# Interface mutations in a minibinder against a Fictibacillus DUF1722 domain-containing protein

The binder covered a helical surface of the DUF1722 domain-containing protein from Fictibacillus, where tyrosines, a methionine and a histidine lie among polar and charged residues, many of them lysines. The 63-residue minibinder met this surface with two helices.

Target sequence: MKKQAQQLWTIQKYNVMAKGYAHYKEVQGLLREASAEEDFAAVIEKIQYFEQLKYEKKAVINTLEHIWGYFKKQAEVEEKEAFFAALEEYRKNGDDFSSKPPAAPVSALHKLLEKYPSSYLEKSAFLKENLADDKLLCQP

Starting binder sequence: MSDEEIDRYFEEMDRAWDRYLDAYDEYEESGGSSSGVSLEELDRLFDDYYDAIQAWLRALARS

Folding the sequences together gives this model.
């Protein structure tokens, strides 16, 4: 189960972080201390539990700022300005809790990922599954 | 490459990410003061994390 837990964490790390930084730290701690099969099963269950939570605005902003790091050396000035303008709009006008992350800054990151591919980020559900057709994953 | 070696790369990637996040938190708490973590240090720690990702991906590809 160790490989399954590591794989799921790779997919869901940014989703969990965007739902609460404390949730991210809890899973990270459990995974670091895990050794037996039941430990890794508990890690998987915790990740799946946090997947059901709503996104929290301040955690989403923090997560987006960290993901920007993948692009900051490659991005053009116009691309940087577009991303941070979208982020600022979300900061001012976004809902405190939502079933989906904000469309505009995520769309800006997706355009960056198309131009500057990262195989690690392409594993992430936060970026890959939050395009226009992923709303059903987070709804009732 | 052994599963234990691949796990070592995963753990190093995780530790490098944590070092970056801790430094980011210190930078935010200091308000960017010259006595705290600098933007240059944050850049370096993120670069270390990025390199650790690539090392882990290469290890997976060789398994």
């Amino acid at each position: 189960m160790k490989k399954q837990a590591q794989q799921l964490w790779t997919i869901q790390k940014y989703n969990v972080m965007a739902k609460g930084y404390a949730h991210y730290k809890e899973v990270q701690g459990l995974l670091r201390e895990a050794s037996a099969e039941e430990d890794f099963a508990a890690v998987i269950e915790k990740i799946q539990y946090f997947e059901q939570l709503k996104y929290e605005k301040k955690a989403v902003i923090n997560t987006l700022e960290h993901i920007w790091g993948y692009f900051k050396k490659q991005a053009e000035v116009e691309e940087k300005e577009a991303f941070f303008a979208a982020l600022e709009e979300y900061r001012k006008n976004g809902d405190d809790f939502s079933s989906k992350p904000p469309a505009a800054p995520v769309s800006a990151l997706h355009k960056l990922l198309e131009k500057y591919p990262s195989s690690y980020l392409e594993k992430s559900a936060f970026l890959k599954e939050n395009l226009a057709d992923d709303k059903l994953l987070c709804q009732p | 490459m052994s599963d234990e070696e691949i796990d070592r790369y995963f753990e190093e990637m995780d530790r490098a990410w944590d070092r970056y996040l801790d430094a980011y938190d210190e930078y935010e708490e200091s308000g960017g003061s010259s006595s705290g973590v600098s933007l240059e240090e944050l850049d370096r720690l993120f670069d270390d994390y990025y390199d650790a990702i690539q090392a882990w991906l290469r290890a997976l590809a060789r398994s």

All structures and binding effects were computed, and none was measured experimentally.

## 1. Mutant D7F, D14F, D25G, Y49T

In binder helix 1, Asp7 formed salt bridges with target Lys2 and Lys3, Asp14 engaged target Gln28 and Arg32, and Asp25 grazed target Tyr21. In helix 2, Tyr49 hydrogen-bonded to target Lys13, Tyr14 and Tyr70. With all four replaced, the binder ranked far below the starting design in predicted binding. No reliable complex emerged. Lost polar contacts were a plausible cause, although no single mutation could be blamed.

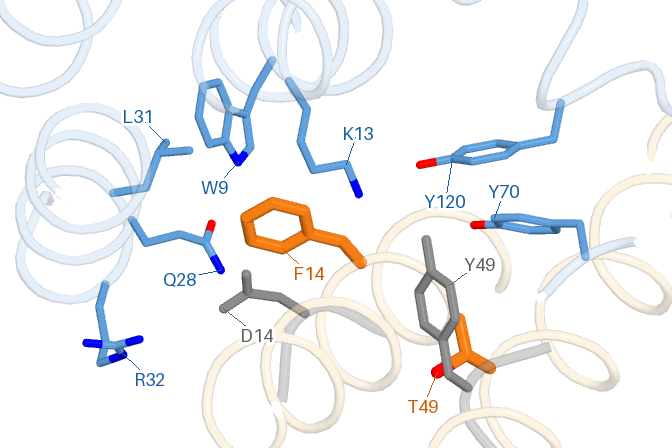
D14F and Y49T near target Lys13, Gln28, Arg32 and Tyr70, with old side chains in gray, new ones in orange and target residues in blue. Throughout, dashed lines are the polar contacts of just the one model drawn; a bond that most other predictions lack is treated as absent in the text.

## 2. Mutant D18L

Binder Asp18, in helix 1, formed salt bridges with target Lys25 and Arg32. The predicted consequence of D18L was weaker binding. Leucine rested against target Gln28, and binder Asp25 took over a salt bridge to target Lys25. This apparently did not make up for removing a carboxylate from a basic patch.

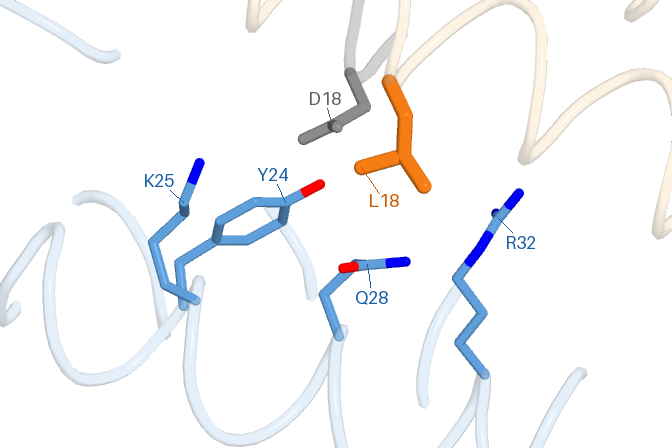
D18L with target Lys25, Gln28 and Arg32.

## 3. Mutant F10V

Binder Phe10, in helix 1, lay against target Gln6 and Leu31. Taken on its own, F10V appeared to disfavor binding strongly in the predictions. The binder could not be placed with confidence, perhaps because valine is too short to fill the ring's space and is less suited to a helix.

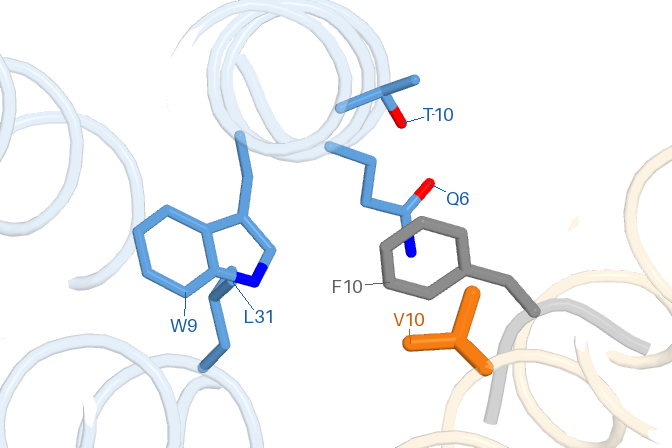
F10V beside target Gln6, Trp9, Thr10 and Leu31.

## 4. Mutant I53Q

Binder Ile53, in helix 2, contacted target Tyr70 and Tyr120. Grafting I53Q onto the starting design improved its predicted grip, and the mutation was carried forward. Glutamine still touched both tyrosines and added a hydrogen bond to target Tyr70, while binder Asp3 gained a salt bridge to target Lys3. The amide probably helped by giving the tyrosine a polar partner without sacrificing packing.

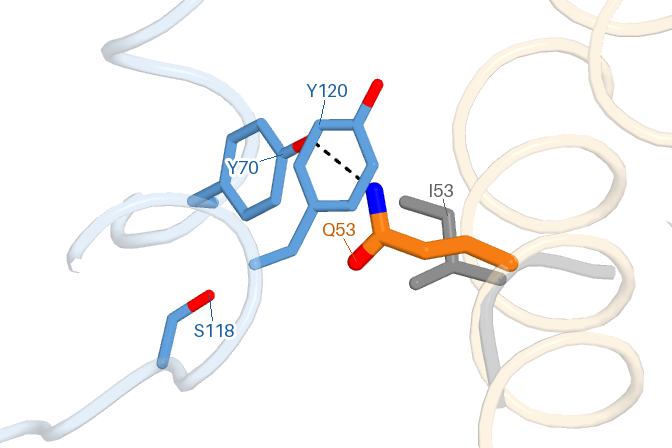
I53Q with target Tyr70 and Tyr120.

## 5. Mutant Y20D, Y24H, Q53L, L57N

In helix 1, binder Tyr20 and Tyr24 both leaned on target His66, hydrogen-bonding to it and to target Glu65, respectively. Binder Gln53 bonded to target Tyr70, and binder Leu57 brushed target Ser119 and Tyr120. Carrying these four mutations, the binder formed a far weaker predicted interaction than the best design so far. Its position was uncertain, but stripping the tyrosines from around target His66 may have contributed.

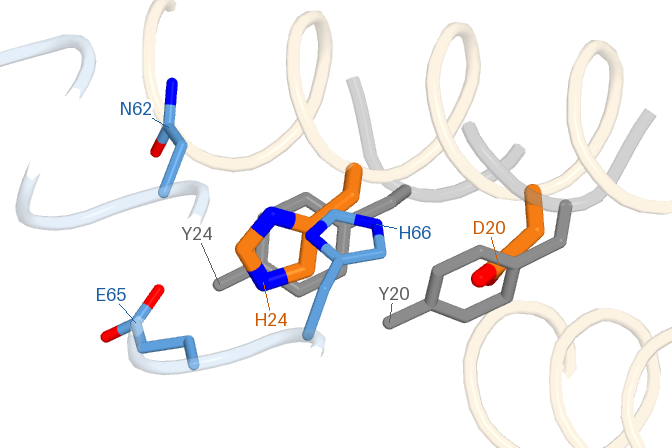
Y24H and Y20D near target Asn62, Glu65 and His66.

## 6. Mutant F46Q

Binder Phe46, in helix 2, covered target Gly69 and Tyr70. With F46Q, predicted binding fell far below that of the best design so far, and no dependable binding mode was found. Glycine leaves an open patch on a helix, which a flat, nonpolar ring probably covered better than a flexible amide.

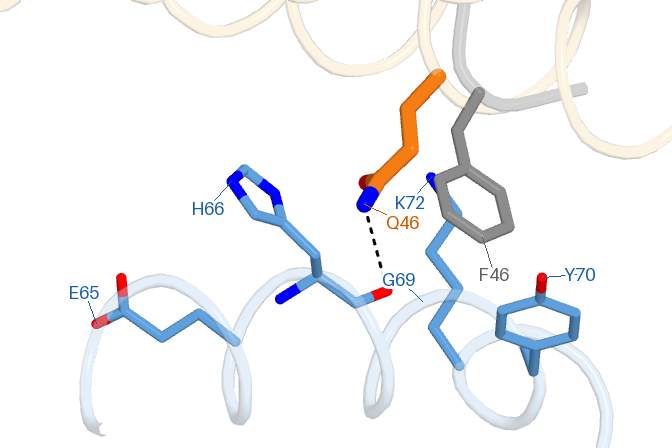
F46Q beside target Gly69, Tyr70 and Lys72.

## 7. Mutant W17Q

Binder Trp17, in helix 1, nestled among target Lys13, Tyr14, Met17, Tyr24 and His66. The computed consequence of W17Q was much weaker binding. Of these partners, glutamine retained only Lys13, to which it hydrogen-bonded. Binder Tyr20 and Tyr49 also lost hydrogen bonds, suggesting that the large indole both filled the site and steadied neighboring contacts.

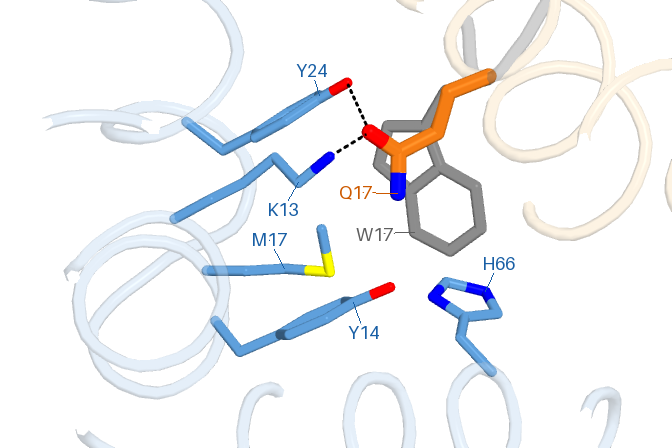
W17Q among target Lys13, Tyr14, Met17, Tyr24 and His66.

## 8. Mutant F10W, D14A, D25N, Y49S

Binder Phe10 touched target Gln6 and Leu31, while binder Asp14 paired with target Arg32. Binder Asp25 skirted target Tyr21, and binder Tyr49 bonded to target Lys13, Tyr14 and Tyr70. Taken together, the mutations were predicted to disfavor binding strongly. The new Trp10 and Asn25 hydrogen-bonded to target Thr10 and Tyr21, respectively, but binder Ala14 and Ser49 made no lasting contact. The losses at these shortened side chains may have outweighed the gains.

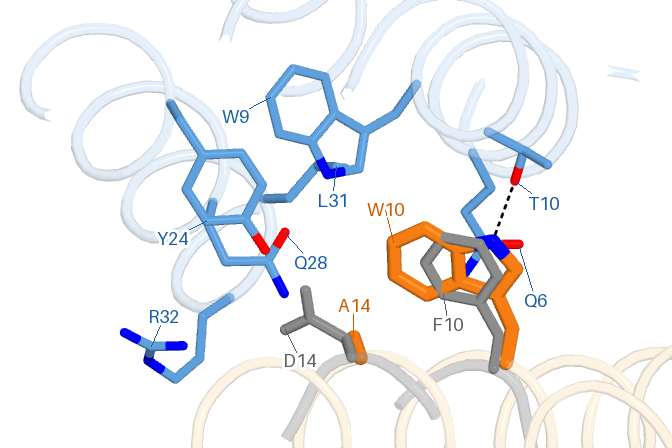
F10W and D14A with target Gln6, Trp9, Thr10 and Arg32.

## 9. Mutant F10Y, F46Q

These mutations altered the binder rings facing target Gln6 and Leu31 (position 10) and target Gly69 and Tyr70 (position 46). Grafting both onto the best design so far greatly loosened its modelled grip. Binder Tyr10 kept contact with target Gln6, while binder Gln46 lost target Tyr70 and hydrogen-bonded to target Lys72. F46Q had been very damaging alone and probably sufficed to explain the result.

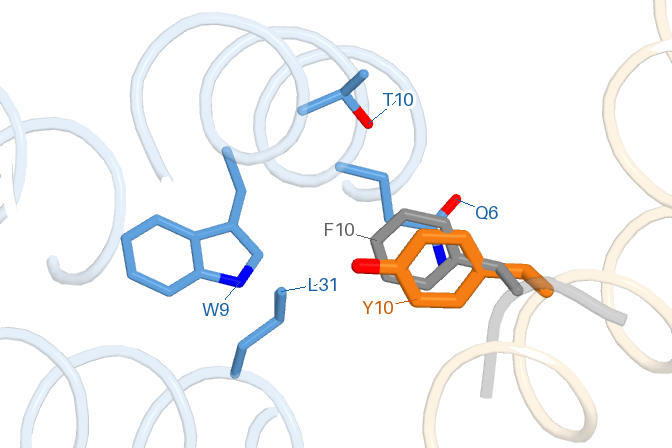
F10Y near target Gln6, Trp9, Thr10 and Leu31.

## 10. Mutant Y24H

Binder Tyr24 hydrogen-bonded to target Glu65 and rested on target His66. Carrying Y24H, the binder was predicted to interact far more weakly than the best design so far. Histidine preserved the packing but lost the hydrogen bond, which suggested that the longer reach of the tyrosine hydroxyl mattered.

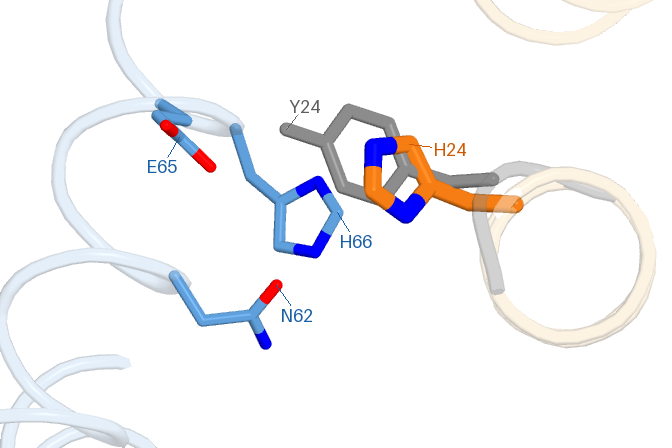
Y24H beside target Asn62, Glu65 and His66.

## 11. Mutant D18E

Binder Asp18 paired with target Lys25 and Arg32 and hydrogen-bonded to target Gln28. With D18E, the binder ranked alongside the best design so far in predicted binding, and the mutant was not adopted. Glutamate kept the bridge to target Lys25, lost that to Arg32 and hydrogen-bonded to target Tyr24 instead of Gln28. With the charge conserved, these exchanges apparently balanced.

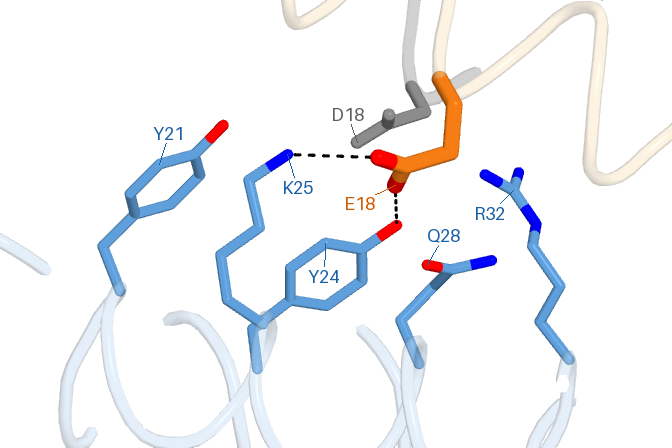
D18E with target Tyr24, Lys25, Gln28 and Arg32.

## 12. Mutant L21F, F46H, Y49D, L57H

Binder Leu21, in helix 1, sat among target Met17, Tyr21, Tyr24 and His66. In helix 2, Phe46 and Tyr49 both contacted target Tyr70, and binder Leu57 lightly touched target Ser119 and Tyr120. The expected consequence of replacing all four was much poorer binding. No trustworthy complex was obtained, so crowding at position 21 and lost packing around target Tyr70 remained conjectures.

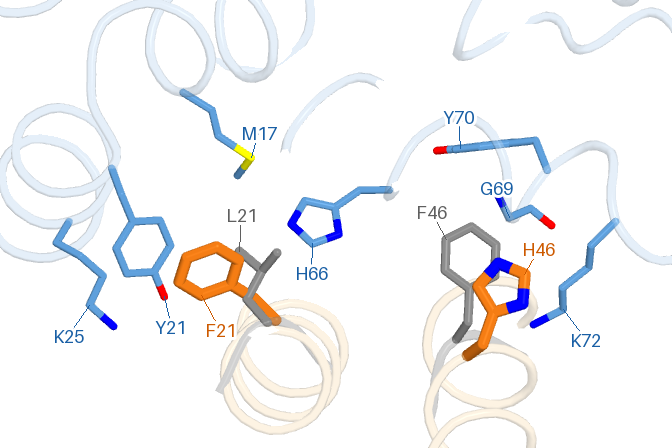
L21F and F46H laid onto the earlier design's pose, near target Met17, His66, Gly69 and Tyr70.

## 13. Mutant D18E, F46Q, Y49A, W56Y

Binder Asp18 faced target Lys25 and Arg32, binder Phe46 and Tyr49 met target Tyr70, and binder Trp56, in helix 2, lay on target Thr10 and Tyr120. As a set, the mutations appeared to disfavor computed binding heavily, leaving the binder's placement unresolved. F46Q was a likely cause, possibly compounded by removal of the Tyr49 side chain.

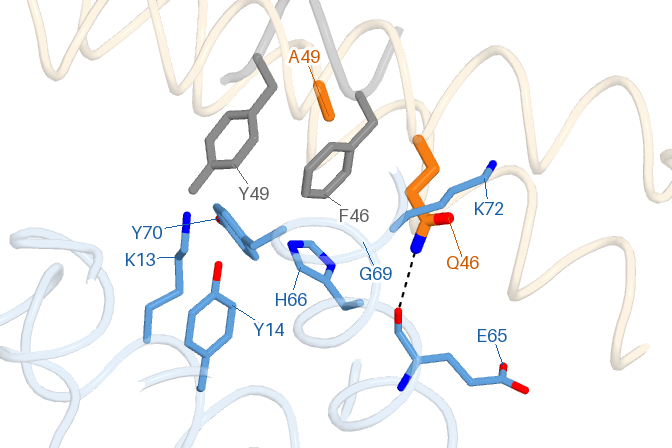
F46Q and Y49A with target Lys13, Tyr14, Gly69 and Tyr70.

## 14. Mutant I6V, E28K, Y50E, W56Y

Binder Ile6 and Glu28, in helix 1, had no persistent target contact. In helix 2, Tyr50 touched target Tyr70, and binder Trp56 touched target Thr10 and Tyr120. Grafting the four mutations onto the best design so far tightened its predicted grip, and all were retained.

Binder Lys28 formed a salt bridge with target Glu65, while binder Val6 remained out of contact. Binder Glu50 and Tyr56 still met target Tyr70 and Thr10, respectively. Binder Leu57, Leu60 and Ser63 gained contacts with target Tyr120, Gln7 and Lys3, in that order, although binder Leu21 and Tyr49 lost some packing. The charge reversal or the better-engaged C-terminal end may have helped, but neither was tested separately.

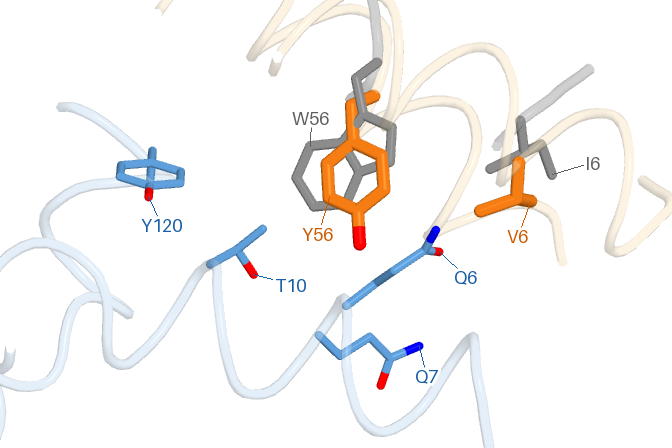
W56Y and I6V near target Gln6, Gln7, Thr10 and Tyr120.

## 15. Mutant E11Q, D18E

In helix 1, binder Glu11 grazed target Lys2, and binder Asp18 engaged target Gln28 and Arg32. Carrying E11Q and D18E, the binder formed a stronger predicted interaction than the best design so far, and both were kept. Binder Gln11 only brushed target Gln6, whereas binder Glu18 hydrogen-bonded to target Tyr24, paired with Lys25 and lay against Gln28 and Arg32. Binder Leu21 regained target Met17, and binder Asp25 bonded to target Tyr21. Because D18E alone had been neutral earlier, the gain may have depended on E11Q or on the intervening mutations.

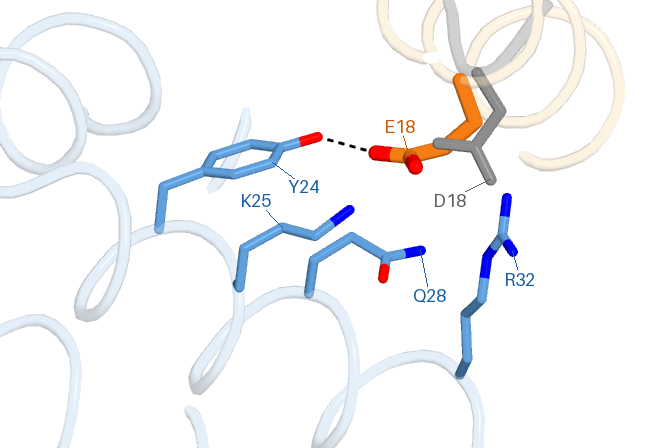
D18E beside target Tyr24, Lys25, Gln28 and Arg32.

## 16. Mutant E18W, F46Y, Q53W, S63E

Binder Glu18 paired with target Lys25, binder Phe46 and Gln53 contacted target Tyr70, and the binder's terminal Ser63 hydrogen-bonded to target Lys3. With these four mutated, predicted binding ranked far below that of the best design so far. No convincing arrangement was found. Added bulk and lost polar bonds were both possible reasons.

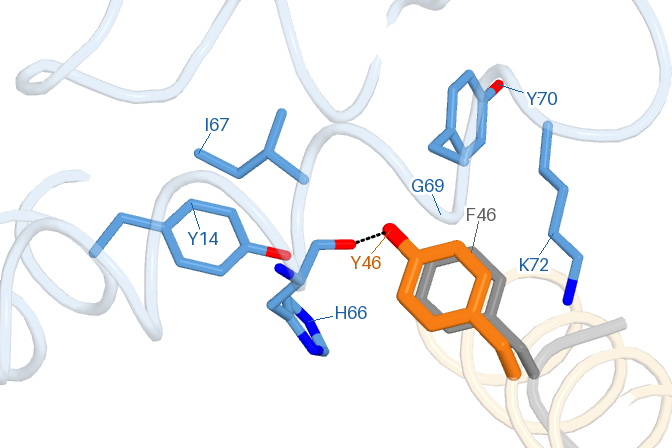
F46Y with target His66, Gly69, Tyr70 and Lys72.

## 17. Mutant F10Y

Binder Phe10 now contacted target Gln6, Thr10 and Leu31. The predicted consequence of F10Y was essentially unchanged binding, and phenylalanine was retained. Tyrosine kept target Gln6 and Thr10 but lost Leu31, while binder Glu18 switched its salt bridge from target Lys25 to Arg32. Set against F10V, this suggested that the site favored an aromatic ring and tolerated a hydroxyl.

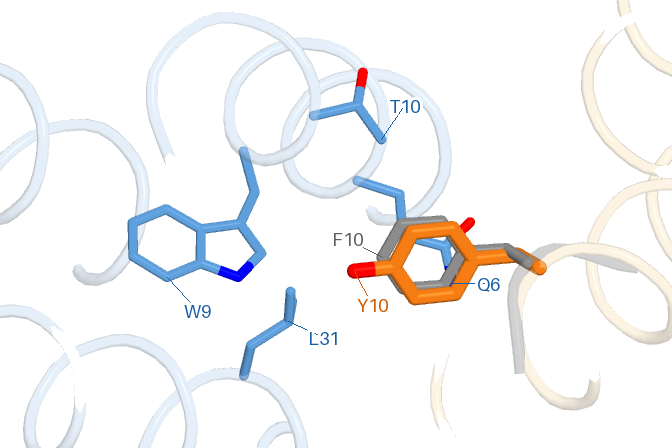
F10Y beside target Gln6, Trp9, Thr10 and Leu31.

## Final design and target preferences

Mutant 15 was the best design overall, combining I6V, E11Q, D18E, E28K, Y50E, I53Q and W56Y. It ranked far above the starting design in predicted binding, and its interface was modelled with confidence.

Final binder sequence: MSDEEVDRYFQEMDRAWERYLDAYDEYKESGGSSSGVSLEELDRLFDDYEDAQQAYLRALARS

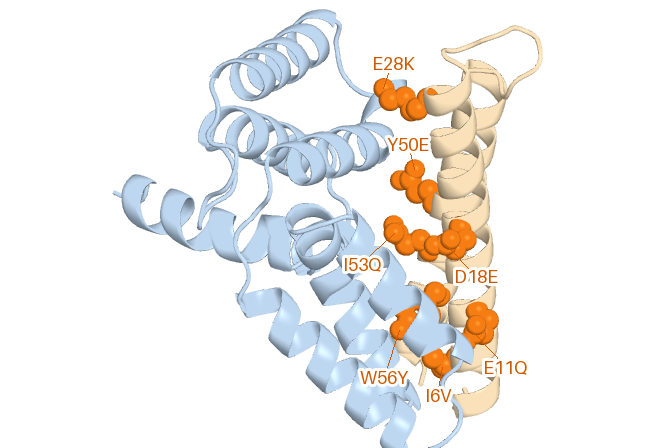
The final complex, with the target in pale blue, the binder in pale orange and side chains that differ from the start as orange spheres.

The predictions favored an aromatic core on the binder: phenylalanine or tyrosine at position 10, tryptophan at 17 against target Tyr14 and Met17, tyrosine at 24 reaching target Glu65, and phenylalanine at 46 over target Gly69 and Tyr70. Around this core, they favored an acidic residue at 18, facing target Lys25 and Arg32, and glutamine at 53, which both packed and hydrogen-bonded at target Tyr70.

Binder Tyr20, Leu21 and Tyr49 extended the core, but were changed only in combinations, so their individual importance remained uncertain. The same held for binder Asp7 and Asp14, which paired with basic target residues, as did the untested Asp3, Asp43 and Asp47. The clearest changes to avoid, by these predictions, were smaller side chains in place of the rings at binder positions 10, 17, 24 and 46, and a hydrophobic residue in place of the acid at 18.